The starting design is a 79-residue minibinder directed at an SCP2 domain-containing protein from Rossellomorea. All structures and outcomes here are computed predictions, with nothing measured at the bench.

Target sequence: MINHLETLIEQCRSKYHLQLLFPSNPFILDFQCEDQRYTISLSNKECKIVEDPMAHDPQFVIQGNEDMIACLLEGEELLSRMVENNQLDIKGGYRQLLFIESVLWLTRPVVKETVEI

Starting design: NEEEVEELIEELVEALEELIELLEEEEEEIDEDFIESLRYAKEEFPKQPELGPEELRETLRILRRWARYFRRRRRRRRR

Backbone model:
């Protein structure tokens, strides 16, 4: 889990064309896996894994088992597709879903493919 | 290729302008911070000539996907 999130953050930091689309107030995203919670913060100034998740209210929550969240972070499937197939649950609005799905797809470690929505 | 980059930047600016307009028309839950980030991007992309065509196409695909969503929402509201 944490290694996938570190890779995601490294990609967000390295892709300036992606960072230009990030908000200046950090977008707080939660990954909830059974008894574990991981939080990331995305902004056009700083992308990081949050060390104290209790200090932030998430704007979007992705909930699922560790294998499904790993599948998502490895880029095997689009977030919206996984939600539709009941592989993950989400909390948040559709605008946030669009934003996060785009970020996850563009930072995926898997070989490049045409983005389809 | 400088000409391709210039054309892609023009398309990006146009896509950003459309998105900003669509988001400003959303009466509920206007995301001012997101709109401001798009305005910032609109000003900054023309200043980034080091970005290659692939990076610009990726960005343009994202913006067009977002615009399609908000255009569909506007159509539903207009009936």
């Amino acid at each position: 889990m944490i290694n996938h999130l570190e890779t995601l953050i490294e990609q967000c930091r390295s892709k300036y064309h992606l960072q230009l689309l990030f908000p200046s107030n950090p977008f707080i995203l939660d990954f909830q896996c059974e008894d574990q919670r991981y939080t990331i913060s995305l902004s056009n100034k700083e992308c990081k894994i949050v060390e104290d998740p209790m200090a932030h209210d998430p704007q979007f929550v992705i909930q699922g088992n560790e294998d499904m969240i790993a599948c998502l972070l490895e880029g095997e499937e689009l977030l919206s597709r996984m939600v539709e197939n009941n592989q993950l649950d989400i909390k948040g609005g559709y605008r946030q879903l669009l934003f996060i799905e785009s970020v996850l797809w563009l930072t995926r470690p898997v070989v490049k493919e045409t983005v389809e929505i | 290729n400088e000409e391709e980059v210039e054309e892609l930047i023009e398309e990006l600016v146009e896509a950003l302008e459309e998105l900003i307009e669509l988001l400003e028309e959303e009466e509920e839950e206007i995301d001012e911070d997101f709109i401001e980030s798009l305005r910032y991007a609109k000003e900054e992309f023309p200043k980034q000539p080091e970005l290659g065509p692939e990076e610009l196409r990726e960005t343009l695909r994202i913006l067009r996907r977002w615009a399609r969503y908000f255009r569909r929402r506007r159509r539903r509201r207009r009936r």

The binder engages through its second and third helices. Its F45, T59, I62, L63 and W66 cover a largely hydrophobic patch that includes target H17, L20, L21, L98, F99 and L106. At the edges, binder D31 and R65 form salt bridges with target R95 and E101. Every mutation below is in the binder, and each mutant is built from and compared with the running best, initially this design.

What happens with D31->E in helix 2 and E54->G, E58->Y and R65->G in helix 3?

Result: The mutant is predicted to be strongly deleterious and is dropped. It has no reliable docked position, so its contacts are unknown. R65->G removes the charge that paired with target E101, E58->Y replaces a hydrogen-bond partner of target H17, and two glycines may loosen the helix.

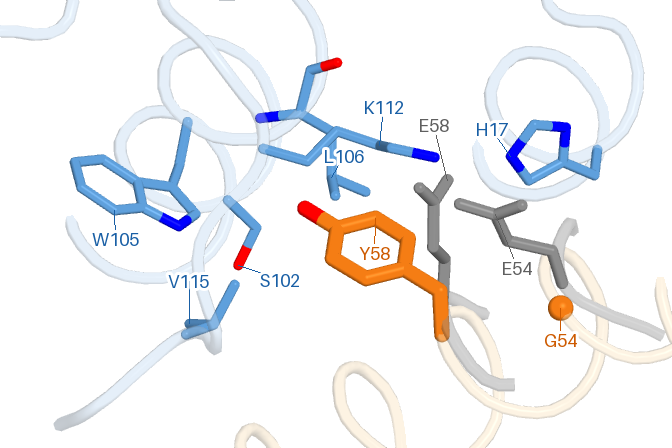
E58->Y and E54->G are overlaid on the earlier design's pose near target H17 and L106, with old side chains gray, new ones orange and target residues blue. Here and below, any dashes link polar atoms that lie close in one sampled model; the text follows the consensus of the predictions, so the two can differ.

How does the binder respond to E55->A, R61->I and F70->Y, all in helix 3?

Result: The modelled interaction gets stronger, and this becomes the running best. Binder A55 still meets target H17, Y70 still meets target R95, and I61 has no stable contact. Binder R65 newly touches target L98, but so little changes that the contacts leave the gain unexplained.

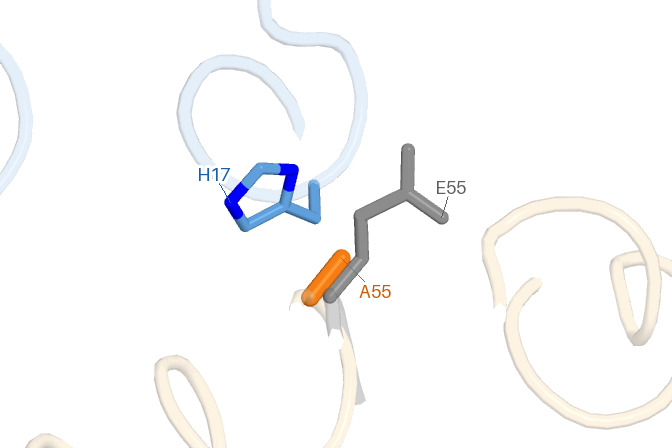
E55->A is shown beside target H17.

What follows from I30->E in helix 2 with R65->H and Y69->G in helix 3?

Result: The set is predicted to be beneficial and is carried forward. Binder H65 stays against target L98 and replaces the salt bridge to target E101 with a hydrogen bond. G69 gives up most of the tyrosine's contact with target Y94 and L98, while E30 grazes target R95. Binder E58 gains a salt bridge with target K15, and D33 loses its hydrogen bonds. Smaller side chains may let helix 3 settle differently.

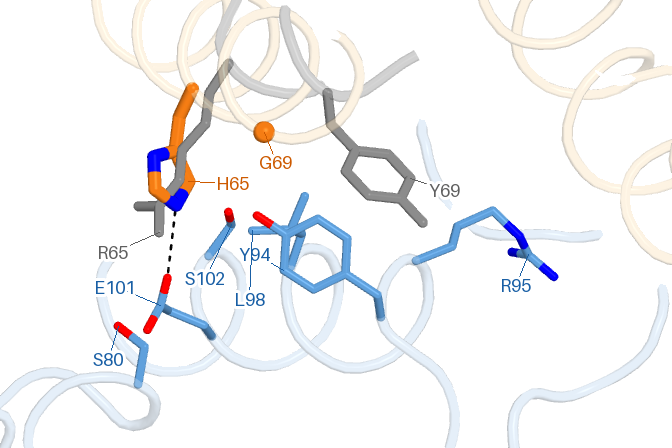
R65->H and Y69->G are shown with target Y94, R95, L98 and E101.

What is the effect of I62->M in helix 3 and R79->Q at the C-terminus?

Result: Predicted binding strengthens, giving a new running best. Binder I62 reached target S102 and L106, and M62 adds target L18, L21 and V103. A long, flexible methionine plausibly fills this hydrophobic hollow better than a branched isoleucine. Position 79 makes no lasting contact in either form, so M62 is the likelier cause.

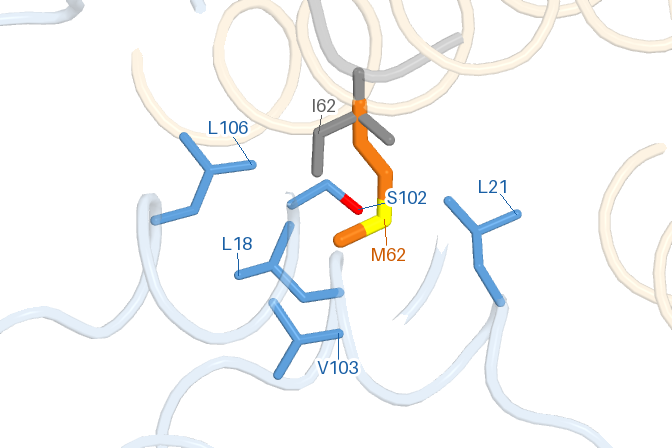
I62->M is shown among target L18, L21, S102, V103 and L106.

What about D31->E and F34->T in helix 2, with T59->V in helix 3?

Result: These are predicted to be neutral, and the running best stands. Binder E31 preserves the salt bridge to target R95, and T34 loses only a faint touch on target L21. V59 cannot make threonine's hydrogen bond to the backbone of target H17, but rests against that residue instead.

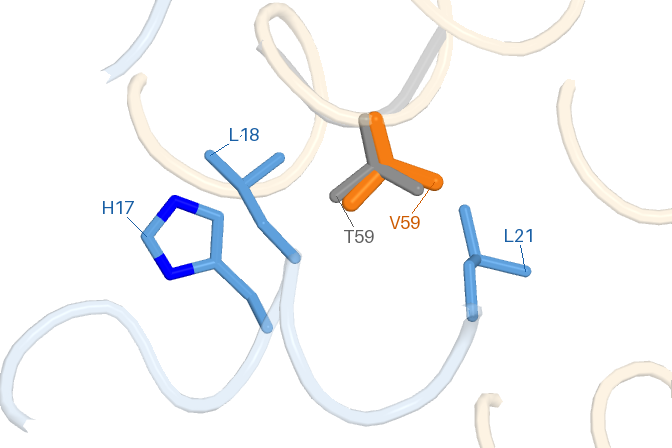
T59->V is shown with target H17, L18 and L21.

How do E28->D in a loop, S37->I in helix 2, and W66->Y and R68->I in helix 3 fare?

Result: The modelled interaction is essentially unchanged, so none is kept. Binder Y66 holds target L98 and F99 but loses tryptophan's hydrogen bonds and its reach to target L21. I37 picks up target L21 and P23, perhaps compensating. D28 and I68 shed only marginal contacts.

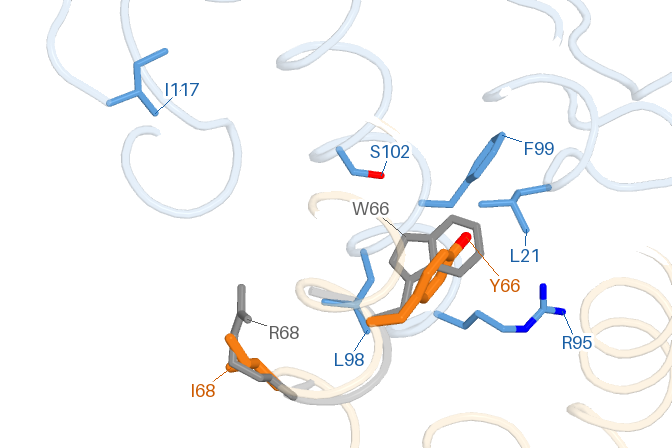
W66->Y and R68->I are shown with target L21, L98, F99, S102 and I117.

What do L51->Q, in the loop before helix 3, and R72->I, late in that helix, do?

Result: The modelled interaction gets much weaker, and the mutant is set aside. Binder L51 lay against target H17, whereas polar Q51 only brushes target Y16 and H17. I72 loses arginine's hydrogen bond to target Y94. Both ends of the interface give something up, so either could be responsible.

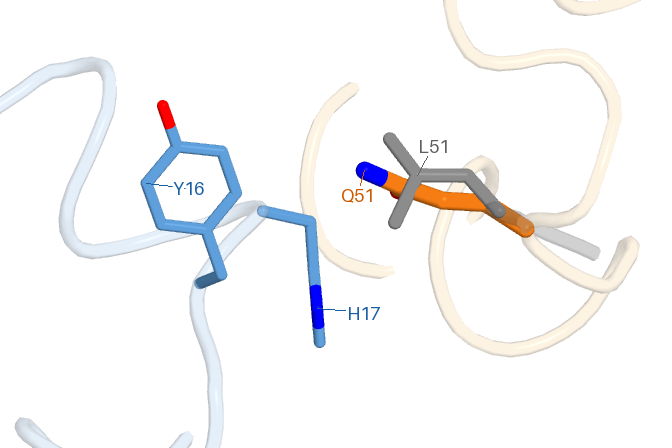
L51->Q is shown beside target Y16 and H17.

What comes of F34->A and E44->V in helix 2, with R57->Y in helix 3?

Result: The combination is predicted to be neutral and is not retained. Unlike the arginine, binder Y57 engages the target's tail, touching T114 and hydrogen bonding to E116. Binder T59 and W66 lose hydrogen bonds to the target backbone, possibly offsetting this. Positions 34 and 44 have little contact before or after.

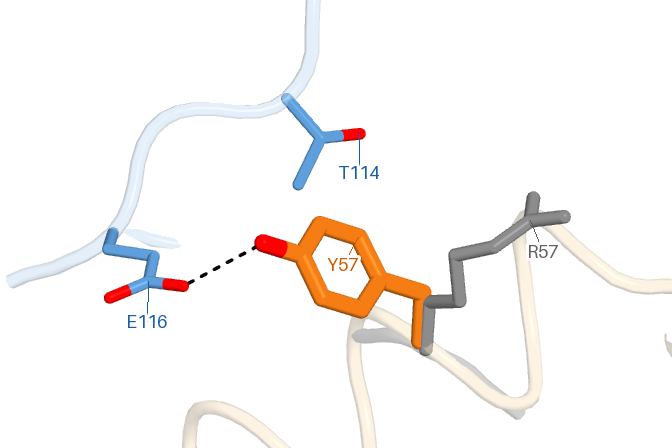
R57->Y is shown with target T114 and E116.

How does the design take L16->Y in helix 1, with I61->V and Y70->E in helix 3?

Result: They are predicted to be highly deleterious and are discarded. Binder I61 has by now settled against target L106 and T114 through I117, and the shorter V61 loses all of this. Y16 leans on target L21, while binder F45 loses target H17, L20 and L21. E70 adds a salt bridge to target R95, which apparently cannot repay the lost packing.

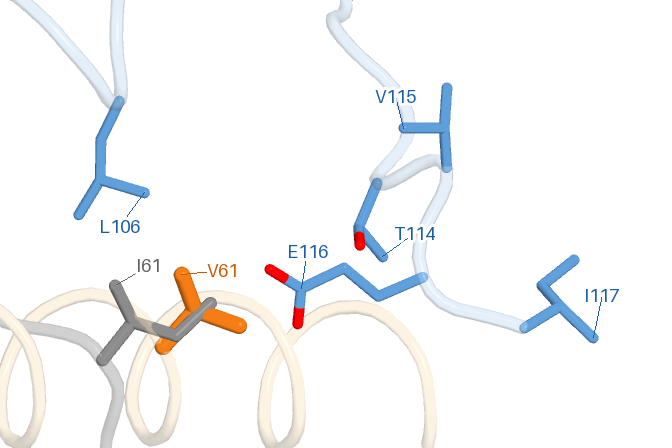
I61->V is shown with target L106 and T114 through I117.

What happens when helix 3 receives E58->M, Y70->H and R73->H?

Result: Predicted binding weakens sharply, leaving the running best in place. Binder M58 touches target L106 but forfeits glutamate's salt bridge to target K15 and hydrogen bond to target H17. H70 still meets target R95 and L98, and H73 still meets target Y94. Binder M62 also loses target L18 and V103. The missing acid at 58 is a plausible cause, though not isolated.

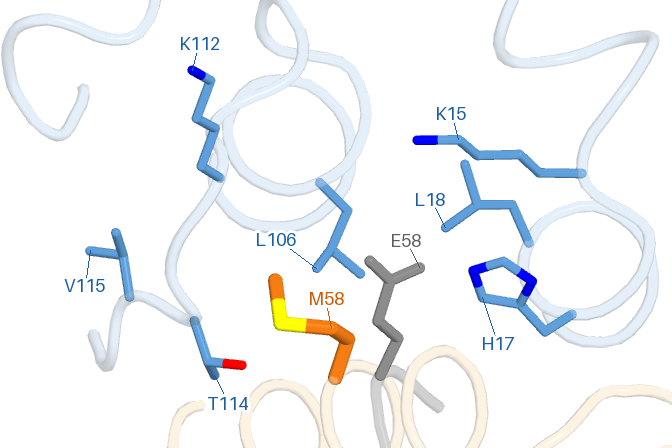
E58->M is shown with target K15, H17 and L106.

What is the outcome of E44->Y and F45->W, neighbours in helix 2?

Result: The pair is predicted to be deleterious and is left behind. Binder Y44 makes fuller contact with target L20 than glutamate did, but W45 loses phenylalanine's contact with target L21. Binder L51 and T59 also lose their hold on target H17, suggesting that the larger rings crowd this corner.

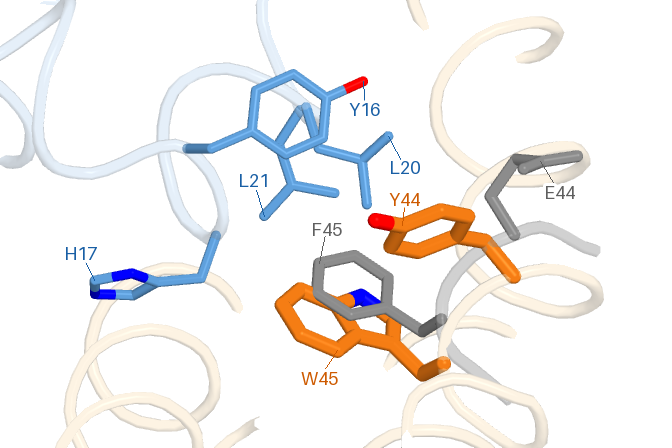
F45->W and E44->Y are shown with target Y16, H17, L20 and L21.

What about D33->E and S37->M in helix 2, with T59->L and W66->F in helix 3?

Result: The modelled interaction gets stronger, and all four join the running best. Binder E33 hydrogen bonds to target N25, which aspartate only skimmed. M37 and L59 both reach target L21, with L59 trading a backbone hydrogen bond for packing against target H17. F66 keeps target L98 and F99 but gives up target L21 and tryptophan's hydrogen bonds. Surrounding target L21 with aliphatic side chains may be what helps.

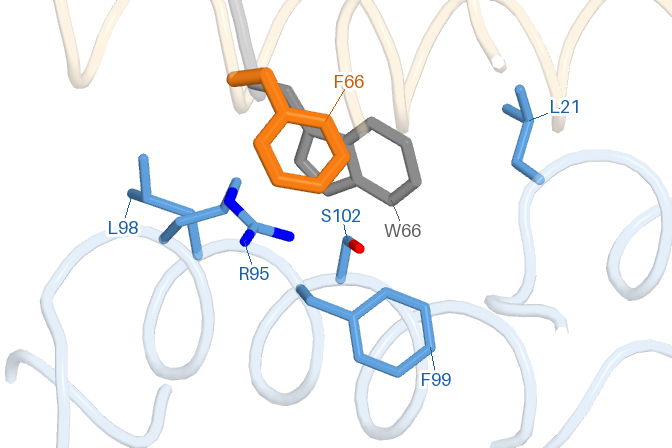
W66->F is shown with target L21, L98, F99 and S102.

What follows from M37->I in helix 2 and L59->M, M62->N and F66->T in helix 3?

Result: The mutant is predicted to be severely deleterious and goes no further. No dependable pose emerges. The four original side chains together covered target H17, L18, L21, L98, F99 and L106. Smaller, polar N62 and T66 probably suit this oily surface poorly, while the other two mutations stay hydrophobic.

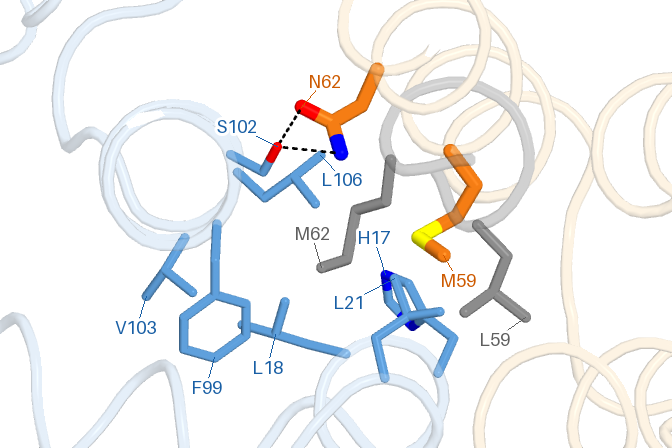
M62->N and L59->M are shown with target H17, L18, L21, F99 and L106.

How do Q48->R, in the loop after helix 2, and R73->Y, in helix 3, perform?

Result: The modelled interaction gets far weaker, so neither is adopted. Binder R48 gains a glancing contact with target Y16, and Y73 lies against target Y94 as arginine did. Binder L51 loses target L20 and H65 loses target S102, but these small shifts hardly explain such a drop.

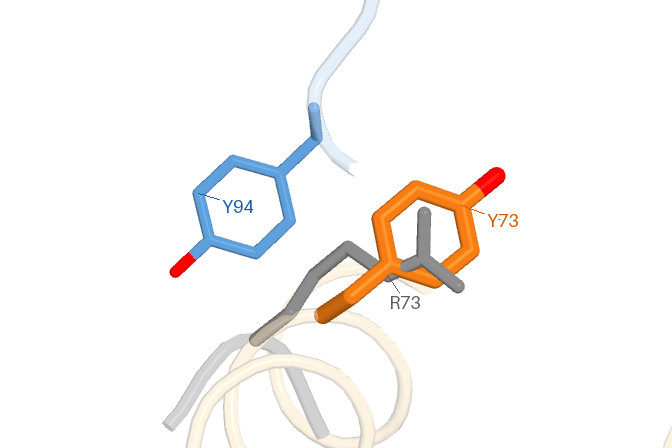
R73->Y is shown beside target Y94.

What if R73->Y comes with L16->I in helix 1 and E50->D in the loop?

Result: This too is predicted to be strongly deleterious and is not kept. Binder positions 16 and 50 have no stable target contact before or after, Y73 still meets target Y94, and the same two contacts disappear elsewhere. As the shared mutation, R73->Y is the likely cause, although the contacts do not show why.

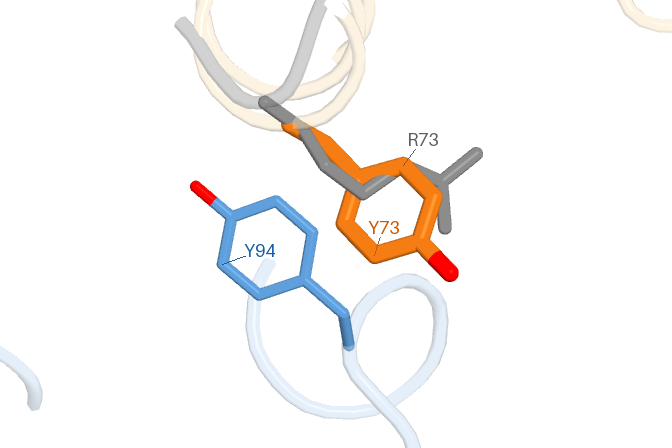
R73->Y is shown with target Y94.

What is the effect of D31->S and F45->I in helix 2, with R72->E in helix 3?

Result: The mutant is predicted to be neutral, and the running best remains. Binder S31 loses the salt bridge to target R95, I45 retains only a light touch on target L20, and E72 loses the hydrogen bond to target Y94. These contacts appear dispensable here, which points toward L51->Q in the earlier mutant that also changed R72.

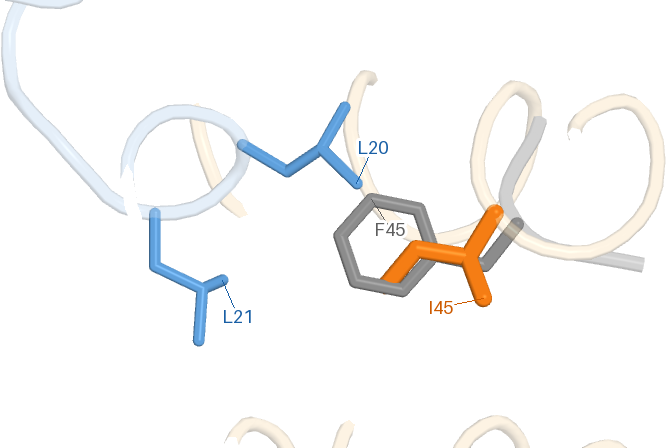
F45->I is shown with target L20 and L21.

The overall best is the mutant that introduced E33, M37, L59 and F66. It also carries E30, A55, I61, M62, H65, G69, Y70 and Q79. Its modelled interaction is much stronger than the starting design's, and its interface is predicted with confidence.

Final design: NEEEVEELIEELVEALEELIELLEEEEEEEDEEFIEMLRYAKEEFPKQPELGPEALRELLIMLRHFARGYRRRRRRRRQ

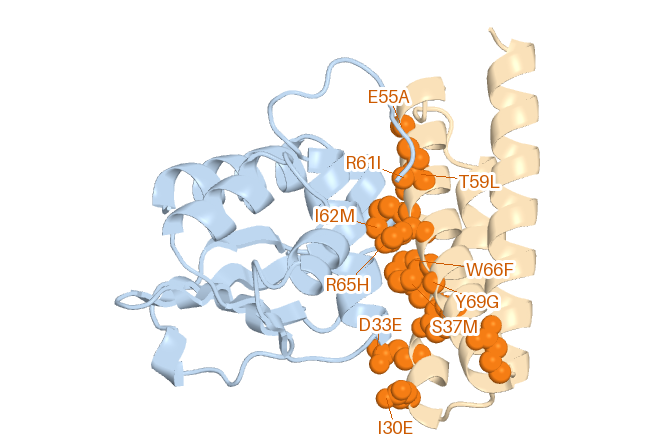
The final complex is shown with the target pale blue, the binder pale orange and side chains that differ from the start as orange spheres.

Because mutations came in groups, the preferences at single positions are inferences. The predictions favor a hydrophobic centre carried mainly by helix 3: binder M62 among target L18, L21, F99 and L106, an aromatic residue at 66 over target L98 and F99, and L59 and M37 around target L21. They also favor binder I61 against the target's tail and L51 near target H17 and L20.

At the rim, they favor binder E58 facing target K15 and H17, H65 hydrogen bonding to target E101, and R73 beside target Y94. Binder positions 31, 34 and 72 appear more forgiving. The predictions argue against small polar residues at 62 and 66, glutamine at 51, shortening I61, larger rings at 44 and 45 together, and replacing E58 or R73.